Biochemist: The starting design is an antibody Fv against a GntR family transcriptional regulator.

Target: MNTQLSIDLSSPIPPFEQIRSQLASMISIGALSPGARLSPVRALAADLGVATGTVARAYKELEAAGLVESRRRSGTVVRASSSNSTSSAAAQREVSEAIEELLLSSRRAGFGSETILALLRARLQQEKWQ

Starting design: VH: QVQLQQSGPRLVRPSQTLSLTCAISGDSISKRSYEWSWIRQSPSRGLEWLGRTWYSDISFNDYAVSVKSRITVNPDTSRNQFTLQLNSVTPEDTALYYCARSDFERDHFYFDYWGQGTLVTVSS VL: QSALTQPASVSGSPGQSITISCTGTSSDNVDIDDVSWYQQHPDKAPKVLLYDVSKRPSGVSSRFSGSKSGNTASLTISGLQAEDQADYHCSSFTSEGLDVFGGGTKLTVL

Predicted starting complex, target first:
Amino acid sequence: MNTQLSIDLSSPIPPFEQIRSQLASMISIGALSPGARLSPVRALAADLGVATGTVARAYKELEAAGLVESRRRSGTVVRASSSNSTSSAAAQREVSEAIEELLLSSRRAGFGSETILALLRARLQQEKWQ
Amino acid sequence: QVQLQQSGPRLVRPSQTLSLTCAISGDSISKRSYEWSWIRQSPSRGLEWLGRTWYSDISFNDYAVSVKSRITVNPDTSRNQFTLQLNSVTPEDTALYYCARSDFERDHFYFDYWGQGTLVTVSS
Amino acid sequence: QSALTQPASVSGSPGQSITISCTGTSSDNVDIDDVSWYQQHPDKAPKVLLYDVSKRPSGVSSRFSGSKSGNTASLTISGLQAEDQADYHCSSFTSEGLDVFGGGTKLTVL
């Protein structure tokens, strides 16, 4: 389950927030589907080389946001939510794929991260995106 | 520069609520990487972590199993302080109470700043 | 039934090295990789010496070192000095992420 998480200890973003945001993104794009089990807190902490408390805090914040829930025998699982619409999972995957294409094209063009963000911001403003 | 200043009554009668306040200066209670704990110490039990609060858009809590049914820790972001309320106290709750900060910013897991301690006696 | 077990007391003479142990109990599955150590002089709040088993915060003497083996973390104080006479506490997290402290160790410098 916990493949693809990466922690940068030199980042100004605290490790618990790095974990929280990456898991939230995976849930948002359908990479972690409803009912999927997250790793136990201690196991993920060992895998990432961070303290148990760091992972526990990230999970608690995900639960408060309604993205996961604690179950007695299953640990922490991704919530099934009808209000978040399971029908949007395919659309979320399409957006994720488009982002990957953007990154690949940007790498070939020699764009840095600030250039990519500036271009997206300008296009959203141009489209008057809400 | 960071200081934690405790206040509250030093004598509480059995069955009443123990209430303590920890005021923070030199930093903000609402920085997301900070957690704010209450820890007590007695000769018979040593150091005992009771619970904590932290703020990340809303407030969160964790409480020790031994006191979970009786404890509340609340942040007050407008006054840059947090409180301990421990209900239905008994003489077993007599202890030196500390507030303390931990900072999760760099995967550092220790209490780096402590209040001065408040000795609370529970007796009739 | 502390989740972390420490000896009640240890002693040593000036100049010697001493070691204080902190052992997790199997019933609580405490992660010894998260262990922190605190020094506490009489009438003062604890002060952190080590975190993550062996890492020192800025300003802590290199005479304090930490290690682990199996389910036991150890604090070693080298070149023992009179001011090292204090109580020493270990702490960590349970598997659920709650903080726990050991029972404490009184160090006497002879």
């Amino acid at each position: 389950m916990n493949t693809q998480l990466s922690i940068d200890l030199s980042s100004p973003i605290p490790p618990f927030e790095q974990i929280r945001s990456q898991l939230a993104s995976m849930i948002s794009i359908g990479a972690l589907s409803p009912g999927a089990r997250l790793s136990p807190v201690r196991a993920l902490a060992a895998d990432l080389g961070v303290a148990t408390g760091t992972v526990a805090r990230a999970y608690k914040e995900l639960e408060a946001a309604g993205l996961v829930e604690s179950r007695r025998r299953s640990g922490t699982v991704v919530r099934a939510s009808s209000s978040n619409s399971t029908s949007s999972a395919a659309a979320q995957r399409e957006v994720s794929e488009a982002i990957e294409e953007l990154l690949l094209s940007s790498r070939r063009a020699g764009f840095g991260s600030e250039t990519i963000l500036a271009l997206l911001r300008a296009r959203l403003q141009q489209e008057k995106w809400q | 520069q960071v200081q934690l200043q405790q206040s509250g009554p030093r004598l509480v009668r059995p069955s009443q609520t123990l209430s303590l306040t920890c005021a923070i200066s030199g930093d903000s209670i609402s920085k997301r990487s900070y957690e704010w704990s209450w820890i007590r110490q007695s000769p018979s039990r040593g150091l005992e972590w009771l619970g904590r609060t932290w703020y990340s858009d809303i407030s969160f809590n964790d409480y020790a199993v031994s006191v979970k049914s009786r404890i509340t820790v609340n942040p007050d972001t407008s006054r840059n302080q947090f409180t301990l309320q421990l209900n239905s106290v008994t003489p077993e709750d007599t202890a030196l109470y500390y507030c303390a900060r931990s900072d999760f910013e760099r995967d550092h897991f220790y209490f780096d700043y402590w209040g001065q301690g408040t000795l609370v006696t529970v007796s009739s | 039934q502390s989740a972390l077990t420490q000896p009640a007391s240890v002693s040593g003479s000036p100049g010697q090295s001493i070691t204080i142990s902190c052992t997790g109990t199997s019933s609580d599955n405490v992660d010894i990789d998260d262990v922190s150590w605190y020094q506490q002089h009489p009438d003062k709040a604890p002060k952190v010496l080590l975190y993550d088993v062996s890492k020192r915060p800025s300003g802590v003497s290199s005479r304090f070192s930490g290690s682990k083996s199996g389910n036991t973390a150890s604090l070693t104080i080298s070149g023992l000095q009179a001011e090292d006479q204090a109580d020493y506490h270990c702490s960590s997290f349970t598997s659920e992420g709650l903080d726990v402290f050991g029972g404490g160790t009184k160090l006497t410098v002879l």

How does it sit?

Structural biologist: The heavy chain meets the target's helices around F16 and from R57 to A64, while the light chain lies near target T52. Numbering is sequential along each chain. All structures and binding effects here are model predictions, so experiments might show otherwise. We compare each variant with the reference, the best design so far.

Biochemist: Heavy F104 rests against target F16, G53 and T54. How does F104V compare in affinity?

Structural biologist: It is predicted to match the reference closely, so F104 stays. Valine retains only F16, but heavy F109 picks up target G53, perhaps compensating.

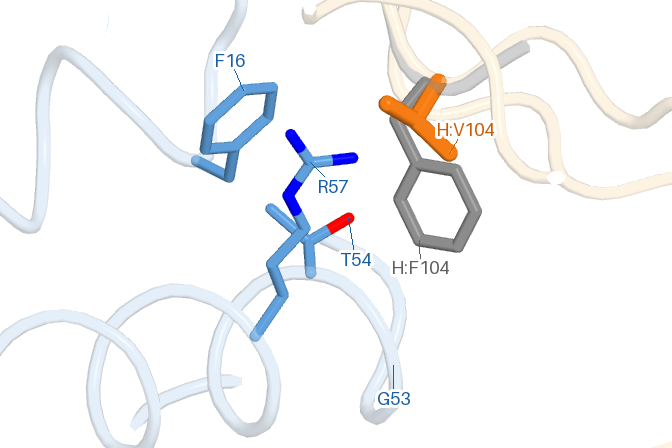
Heavy F104V, with the old side chain gray, the new one orange, and target F16, G53, T54 and R57 blue. Only one of the repeated predictions is pictured each time, with dashes for its possible hydrogen bonds; a bond that most other predictions lack is treated as absent in the text.

Biochemist: Heavy W54 lies against target R57 and K60, and both it and heavy S56 hydrogen-bond to target E61. Does W54Y with S56E undermine binding?

Structural biologist: Yes, the prediction is weaker binding. The pose is uncertain, though a glutamate beside target E61 could be repelled.

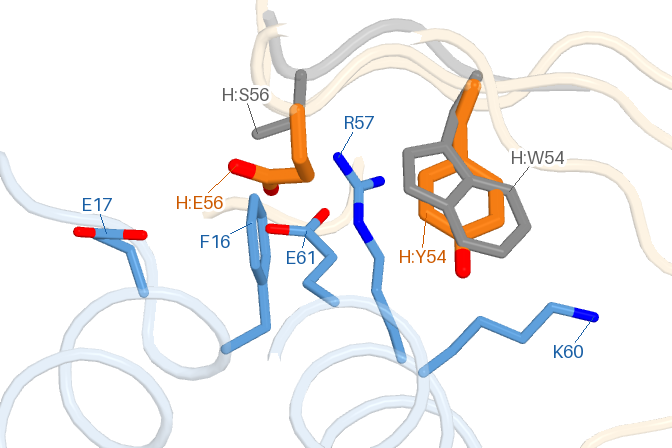
Heavy W54Y and S56E, overlaid on the earlier pose near target R57, K60 and E61.

Biochemist: Heavy R32 forms a salt bridge with target E17, and heavy F60 covers target K60, E61 and A64. Should R32K with F60H be avoided?

Structural biologist: Yes, predicted binding drops. No reliable pose emerges; lysine keeps the charge, so arginine's shape or phenylalanine's nonpolar face may matter.

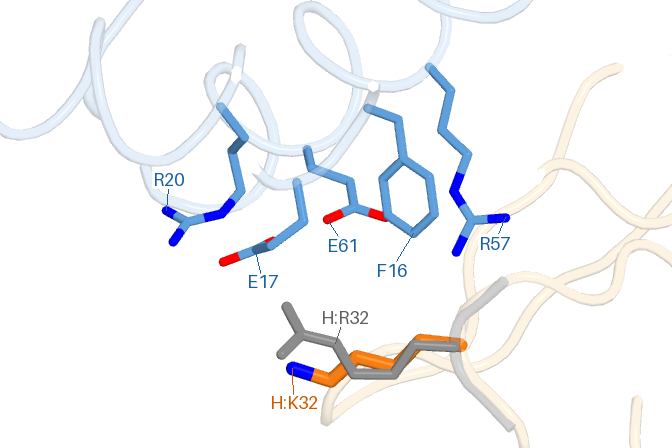
Heavy R32K near target E17, R20 and R57.

Biochemist: Heavy S33 only grazes target F16 and R57. Does S33T bind better or worse?

Structural biologist: Better, as modelled, and it becomes the reference. Threonine packs against target P14 and F16, and heavy R32 also gains F16. The added methyl probably suits this nonpolar patch.

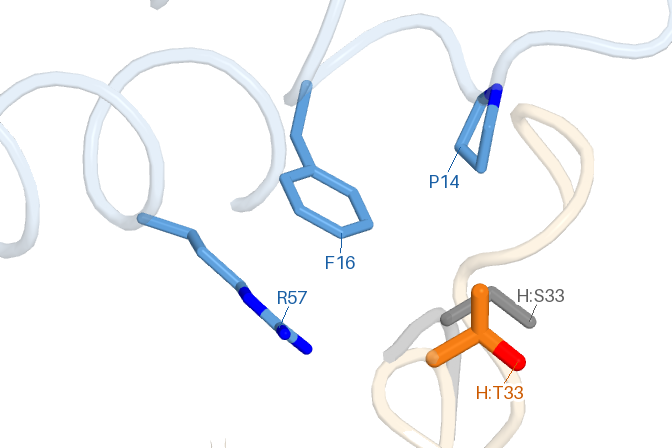
Heavy S33T beside target P14, F16 and R57.

Biochemist: Heavy T33 now occupies that patch, and light E96 skims target A56. Is heavy T33Y with light E96D an improvement?

Structural biologist: No, it's a predicted step backward. The aspartate remains peripheral, while tyrosine keeps target P14 but loses F16, possibly because its ring is too bulky.

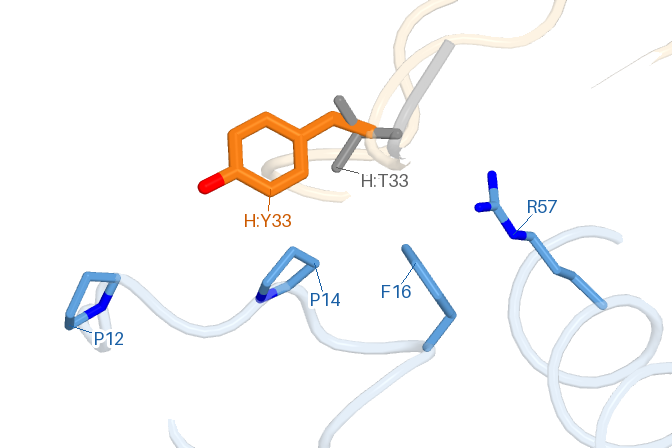
Heavy T33Y near target P12, P14 and F16.

Biochemist: Light D34 contacts target A51 and hydrogen-bonds to T52. How does light D34E compare when paired with heavy W54G, at the ring over target R57 and K60?

Structural biologist: Its computed affinity falls short of the reference. Without a dependable pose, I can only suggest that glycine leaves a gap or glutamate overshoots target T52.

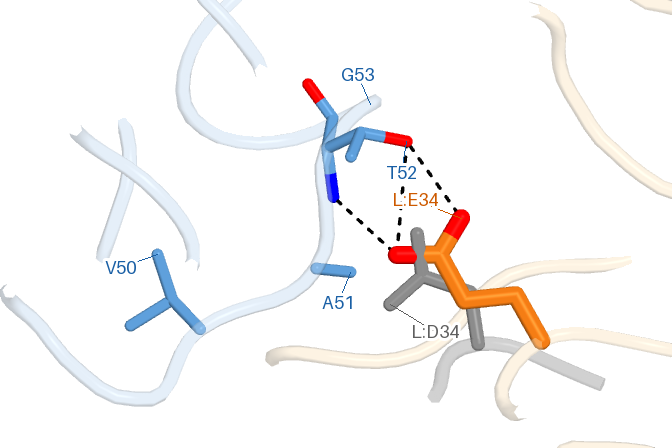
Light D34E beside target A51 and T52.

Biochemist: Heavy E105 brushes target P14 and P15, and light V30 brushes target R42. Does heavy E105D with light V30I undermine anything?

Structural biologist: No, predicted binding keeps pace, and the reference stands. Aspartate stays marginal and isoleucine makes no lasting contact. Heavy T33 loses target F16 and heavy D107 loses packing against target A51, apparently at little cost.

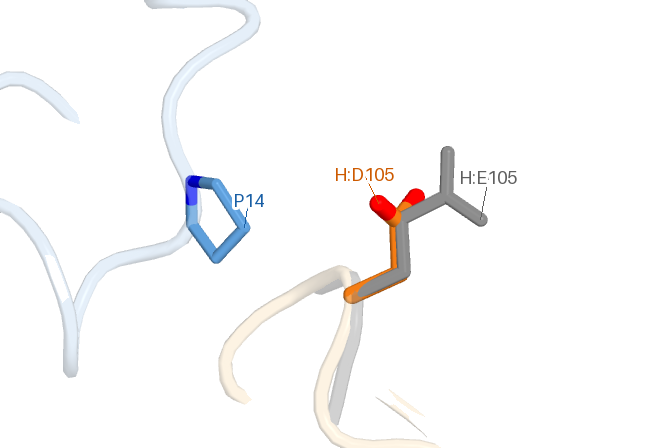
Heavy E105D near target P14, with the old binder overlaid on the new pose.

Biochemist: Heavy F60 lies along target K60, E61 and A64, while light D28 has no stable partner on the target. Should heavy F60E with light D28R be avoided?

Structural biologist: Yes, predicted binding drops sharply. The placement is unreliable, but trading a packing ring for negative charge near target E61 is a plausible cause.

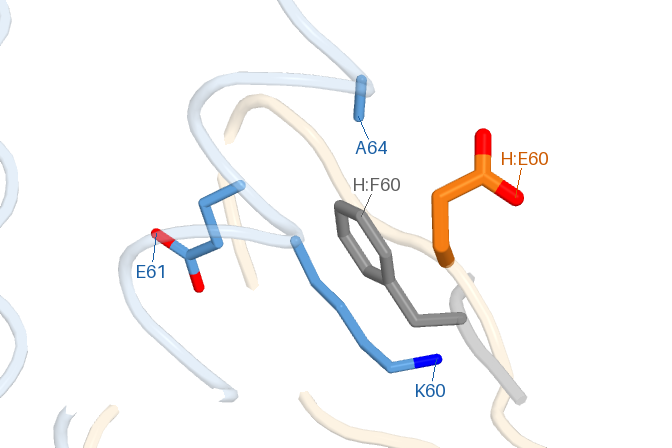
Heavy F60E beside target K60, E61 and A64.

Biochemist: Light S95 sits against target R42. Would S95D bind better or worse?

Structural biologist: Neither; it is predicted to be about the same and isn't kept. Aspartate adds a salt bridge to target R42, perhaps offset by the cost of shedding water.

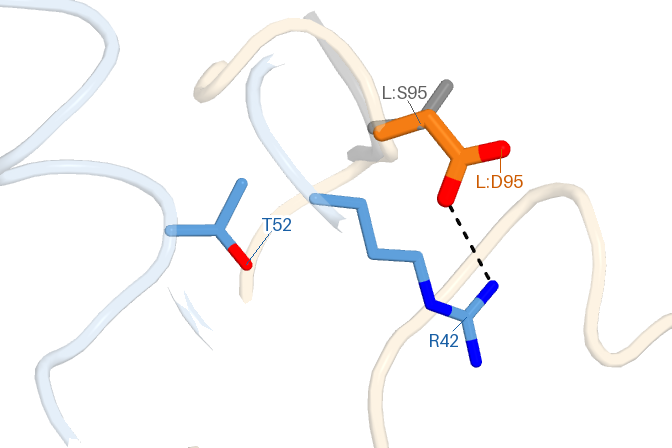
Light S95D near target R42 and T52.

Biochemist: Heavy I58 scarcely reaches target A64, and heavy E105 scarcely reaches target P14 and P15. Is I58Y with E105S an improvement?

Structural biologist: Yes, a predicted improvement, and both carry forward. Both positions remain peripheral. Heavy R106 gains a hydrogen bond to the backbone of target L9, while heavy T33, F104 and D107 lose some packing. These contacts don't clearly explain the gain.

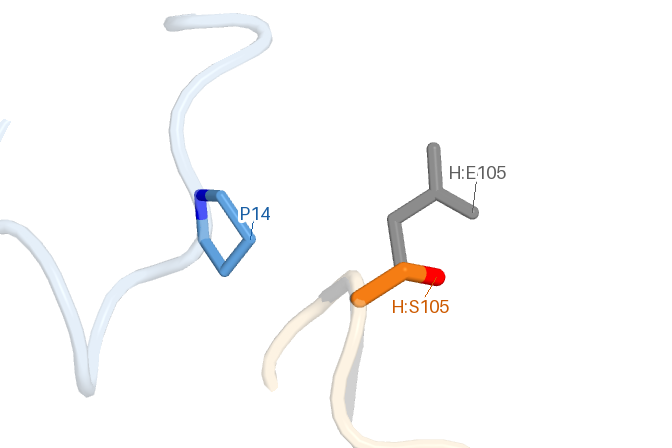
Heavy E105S beside target P14.

Biochemist: Heavy R106 hydrogen-bonds to the target backbone at L9 and S11, and light F93 covers target T52 and G53. How does heavy R106L with light F93L compare?

Structural biologist: It falls short in the predictions. Heavy L106 loses those bonds and just grazes target P15, light L93 keeps only target T52, and heavy R32 slips off target F16. Reduced packing may contribute, but the replacements can't be separated.

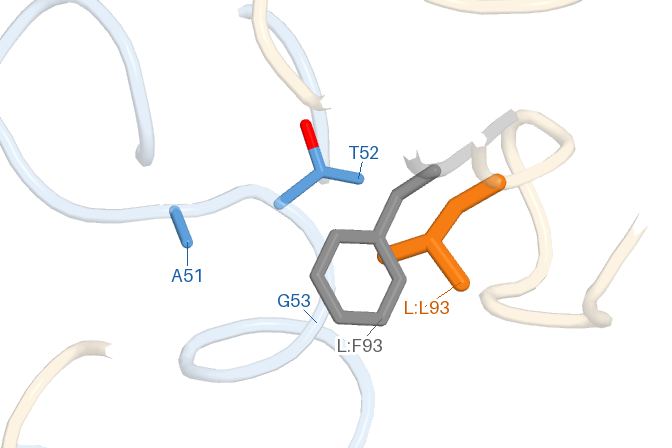
Light F93L near target A51, T52 and G53.

Biochemist: Heavy E35 forms a salt bridge with target R57, and heavy S105 skims target P14 and P15. Does E35Y with S105F undermine the reference?

Structural biologist: Yes, modelled binding weakens. Tyrosine merely leans on target R57, phenylalanine meets target P12 and P14, and heavy R32 loses target F16. The new packing probably cannot repay the lost charge pair.

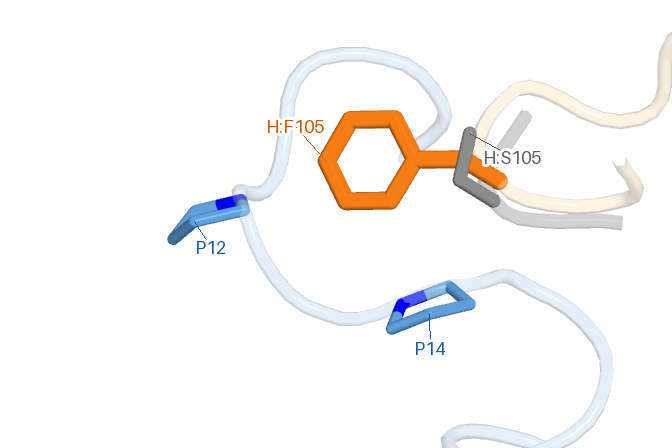
Heavy S105F beside target P12 and P14.

Biochemist: Heavy R32 now bridges target E17 and E61, while light S95 contacts target R42. Should heavy R32H with light S95Q be avoided?

Structural biologist: Yes, expected binding falls steeply. Histidine keeps target F16 and the backbone bond to R57 but loses both salt bridges, probably because it is shorter and mostly neutral. Glutamine hardly reaches target R42, and heavy R106 releases target L9, so the blame may be shared.

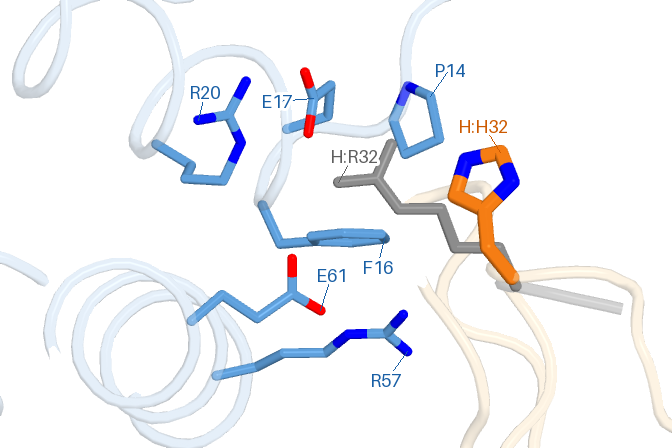
Heavy R32H among target F16, E17, R57 and E61.

Biochemist: What about heavy R32Y with W54D, replacing that bridging arginine and the ring over target R57 and K60? Better or worse?

Structural biologist: Far worse, by prediction. There is no trustworthy pose, but tyrosine cannot form salt bridges, and aspartate would bring less surface and a like charge near target E61.

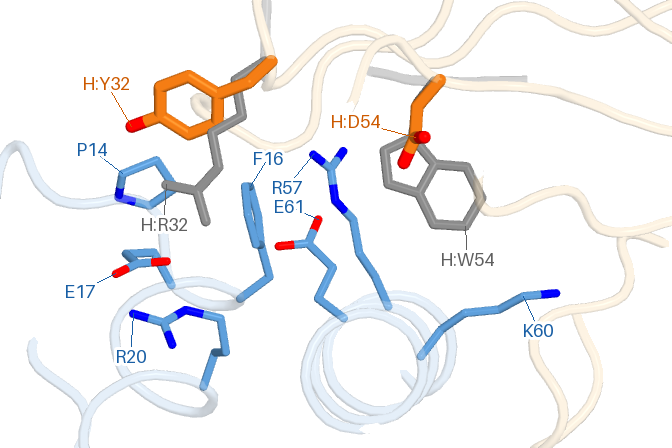
Heavy R32Y and W54D, overlaid on the earlier pose near target E17, R57, K60 and E61.

Biochemist: Light D31 and S95 both contact target R42, and D31 hydrogen-bonds to target T52. Is D31V with S95D an improvement?

Structural biologist: Yes, predicted binding improves, and both are kept. Valine gives up the hydrogen bond but still rests on target R42, which forms a salt bridge with light D95. Heavy F104 takes over target T54 from heavy F109. Since S95D alone is neutral in an earlier background, valine or the pairing likely matters, perhaps by avoiding crowded negative charges.

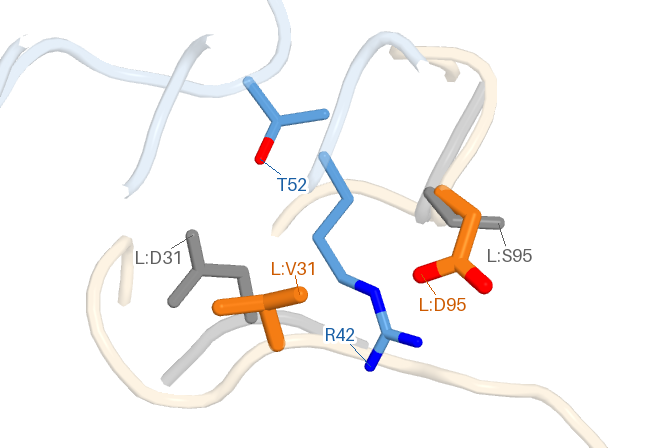
Light S95D and D31V beside target R42 and T52.

Biochemist: Heavy R106 hydrogen-bonds to the backbone of target S11, and heavy F109 now lacks a lasting contact. How does R106V with F109Y compare?

Structural biologist: It is predicted to outperform the reference and replaces it. Valine only brushes target P15, while tyrosine packs against target A51 and G53. Heavy D107 and H108 gain hydrogen bonds to the target backbone at A51 and G49, respectively, though heavy R32 and light D34 lose some contacts. The heavy loop may seat better, but neither replacement can take sole credit.

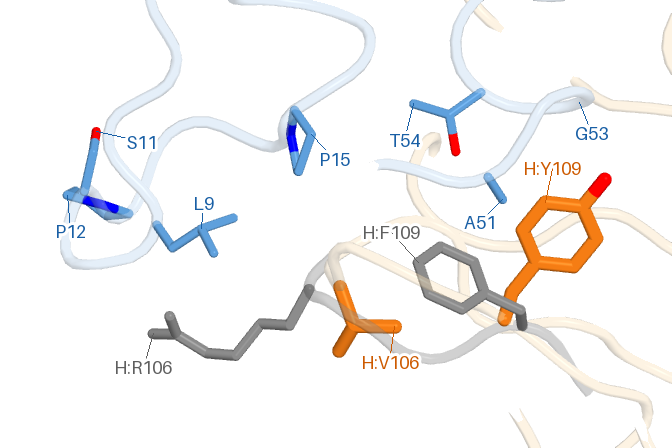
Heavy F109Y and R106V near target S11, P15, A51 and G53.

Biochemist: Which design is best overall?

Structural biologist: That last variant, predicted to bind far better than the start. It carries heavy S33T, I58Y, E105S, R106V and F109Y, plus light D31V and S95D.

Final design: VH: QVQLQQSGPRLVRPSQTLSLTCAISGDSISKRTYEWSWIRQSPSRGLEWLGRTWYSDYSFNDYAVSVKSRITVNPDTSRNQFTLQLNSVTPEDTALYYCARSDFSVDHYYFDYWGQGTLVTVSS VL: QSALTQPASVSGSPGQSITISCTGTSSDNVVIDDVSWYQQHPDKAPKVLLYDVSKRPSGVSSRFSGSKSGNTASLTISGLQAEDQADYHCSSFTDEGLDVFGGGTKLTVL

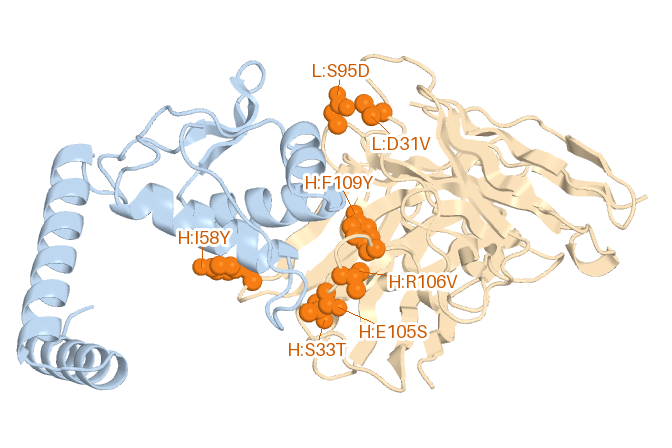
The final complex, with the target pale blue, the binder pale orange and side chains that differ from the start as orange spheres.

Biochemist: So what does this target want from a binder?

Structural biologist: The predictions favor complementary charges along its helices: heavy R32 for target E17 and E61, heavy E35 for target R57, and heavy D62 for target K60. Beside them, the aromatic heavy W54 and F60 cover the target's long side chains.

They also favor a compact threonine at heavy 33 against target P14, and light V31 paired with D95 around target R42. Near the target's G49 to A51 loop, they favor hydrogen bonds from heavy D107 and H108, with heavy V106 and Y109 together.

Avoid replacing heavy R32, E35, W54 or F60, especially with an acid near target E61. Every variant that alters them has weaker predicted binding, although each carries two replacements, so the individual costs remain inferences.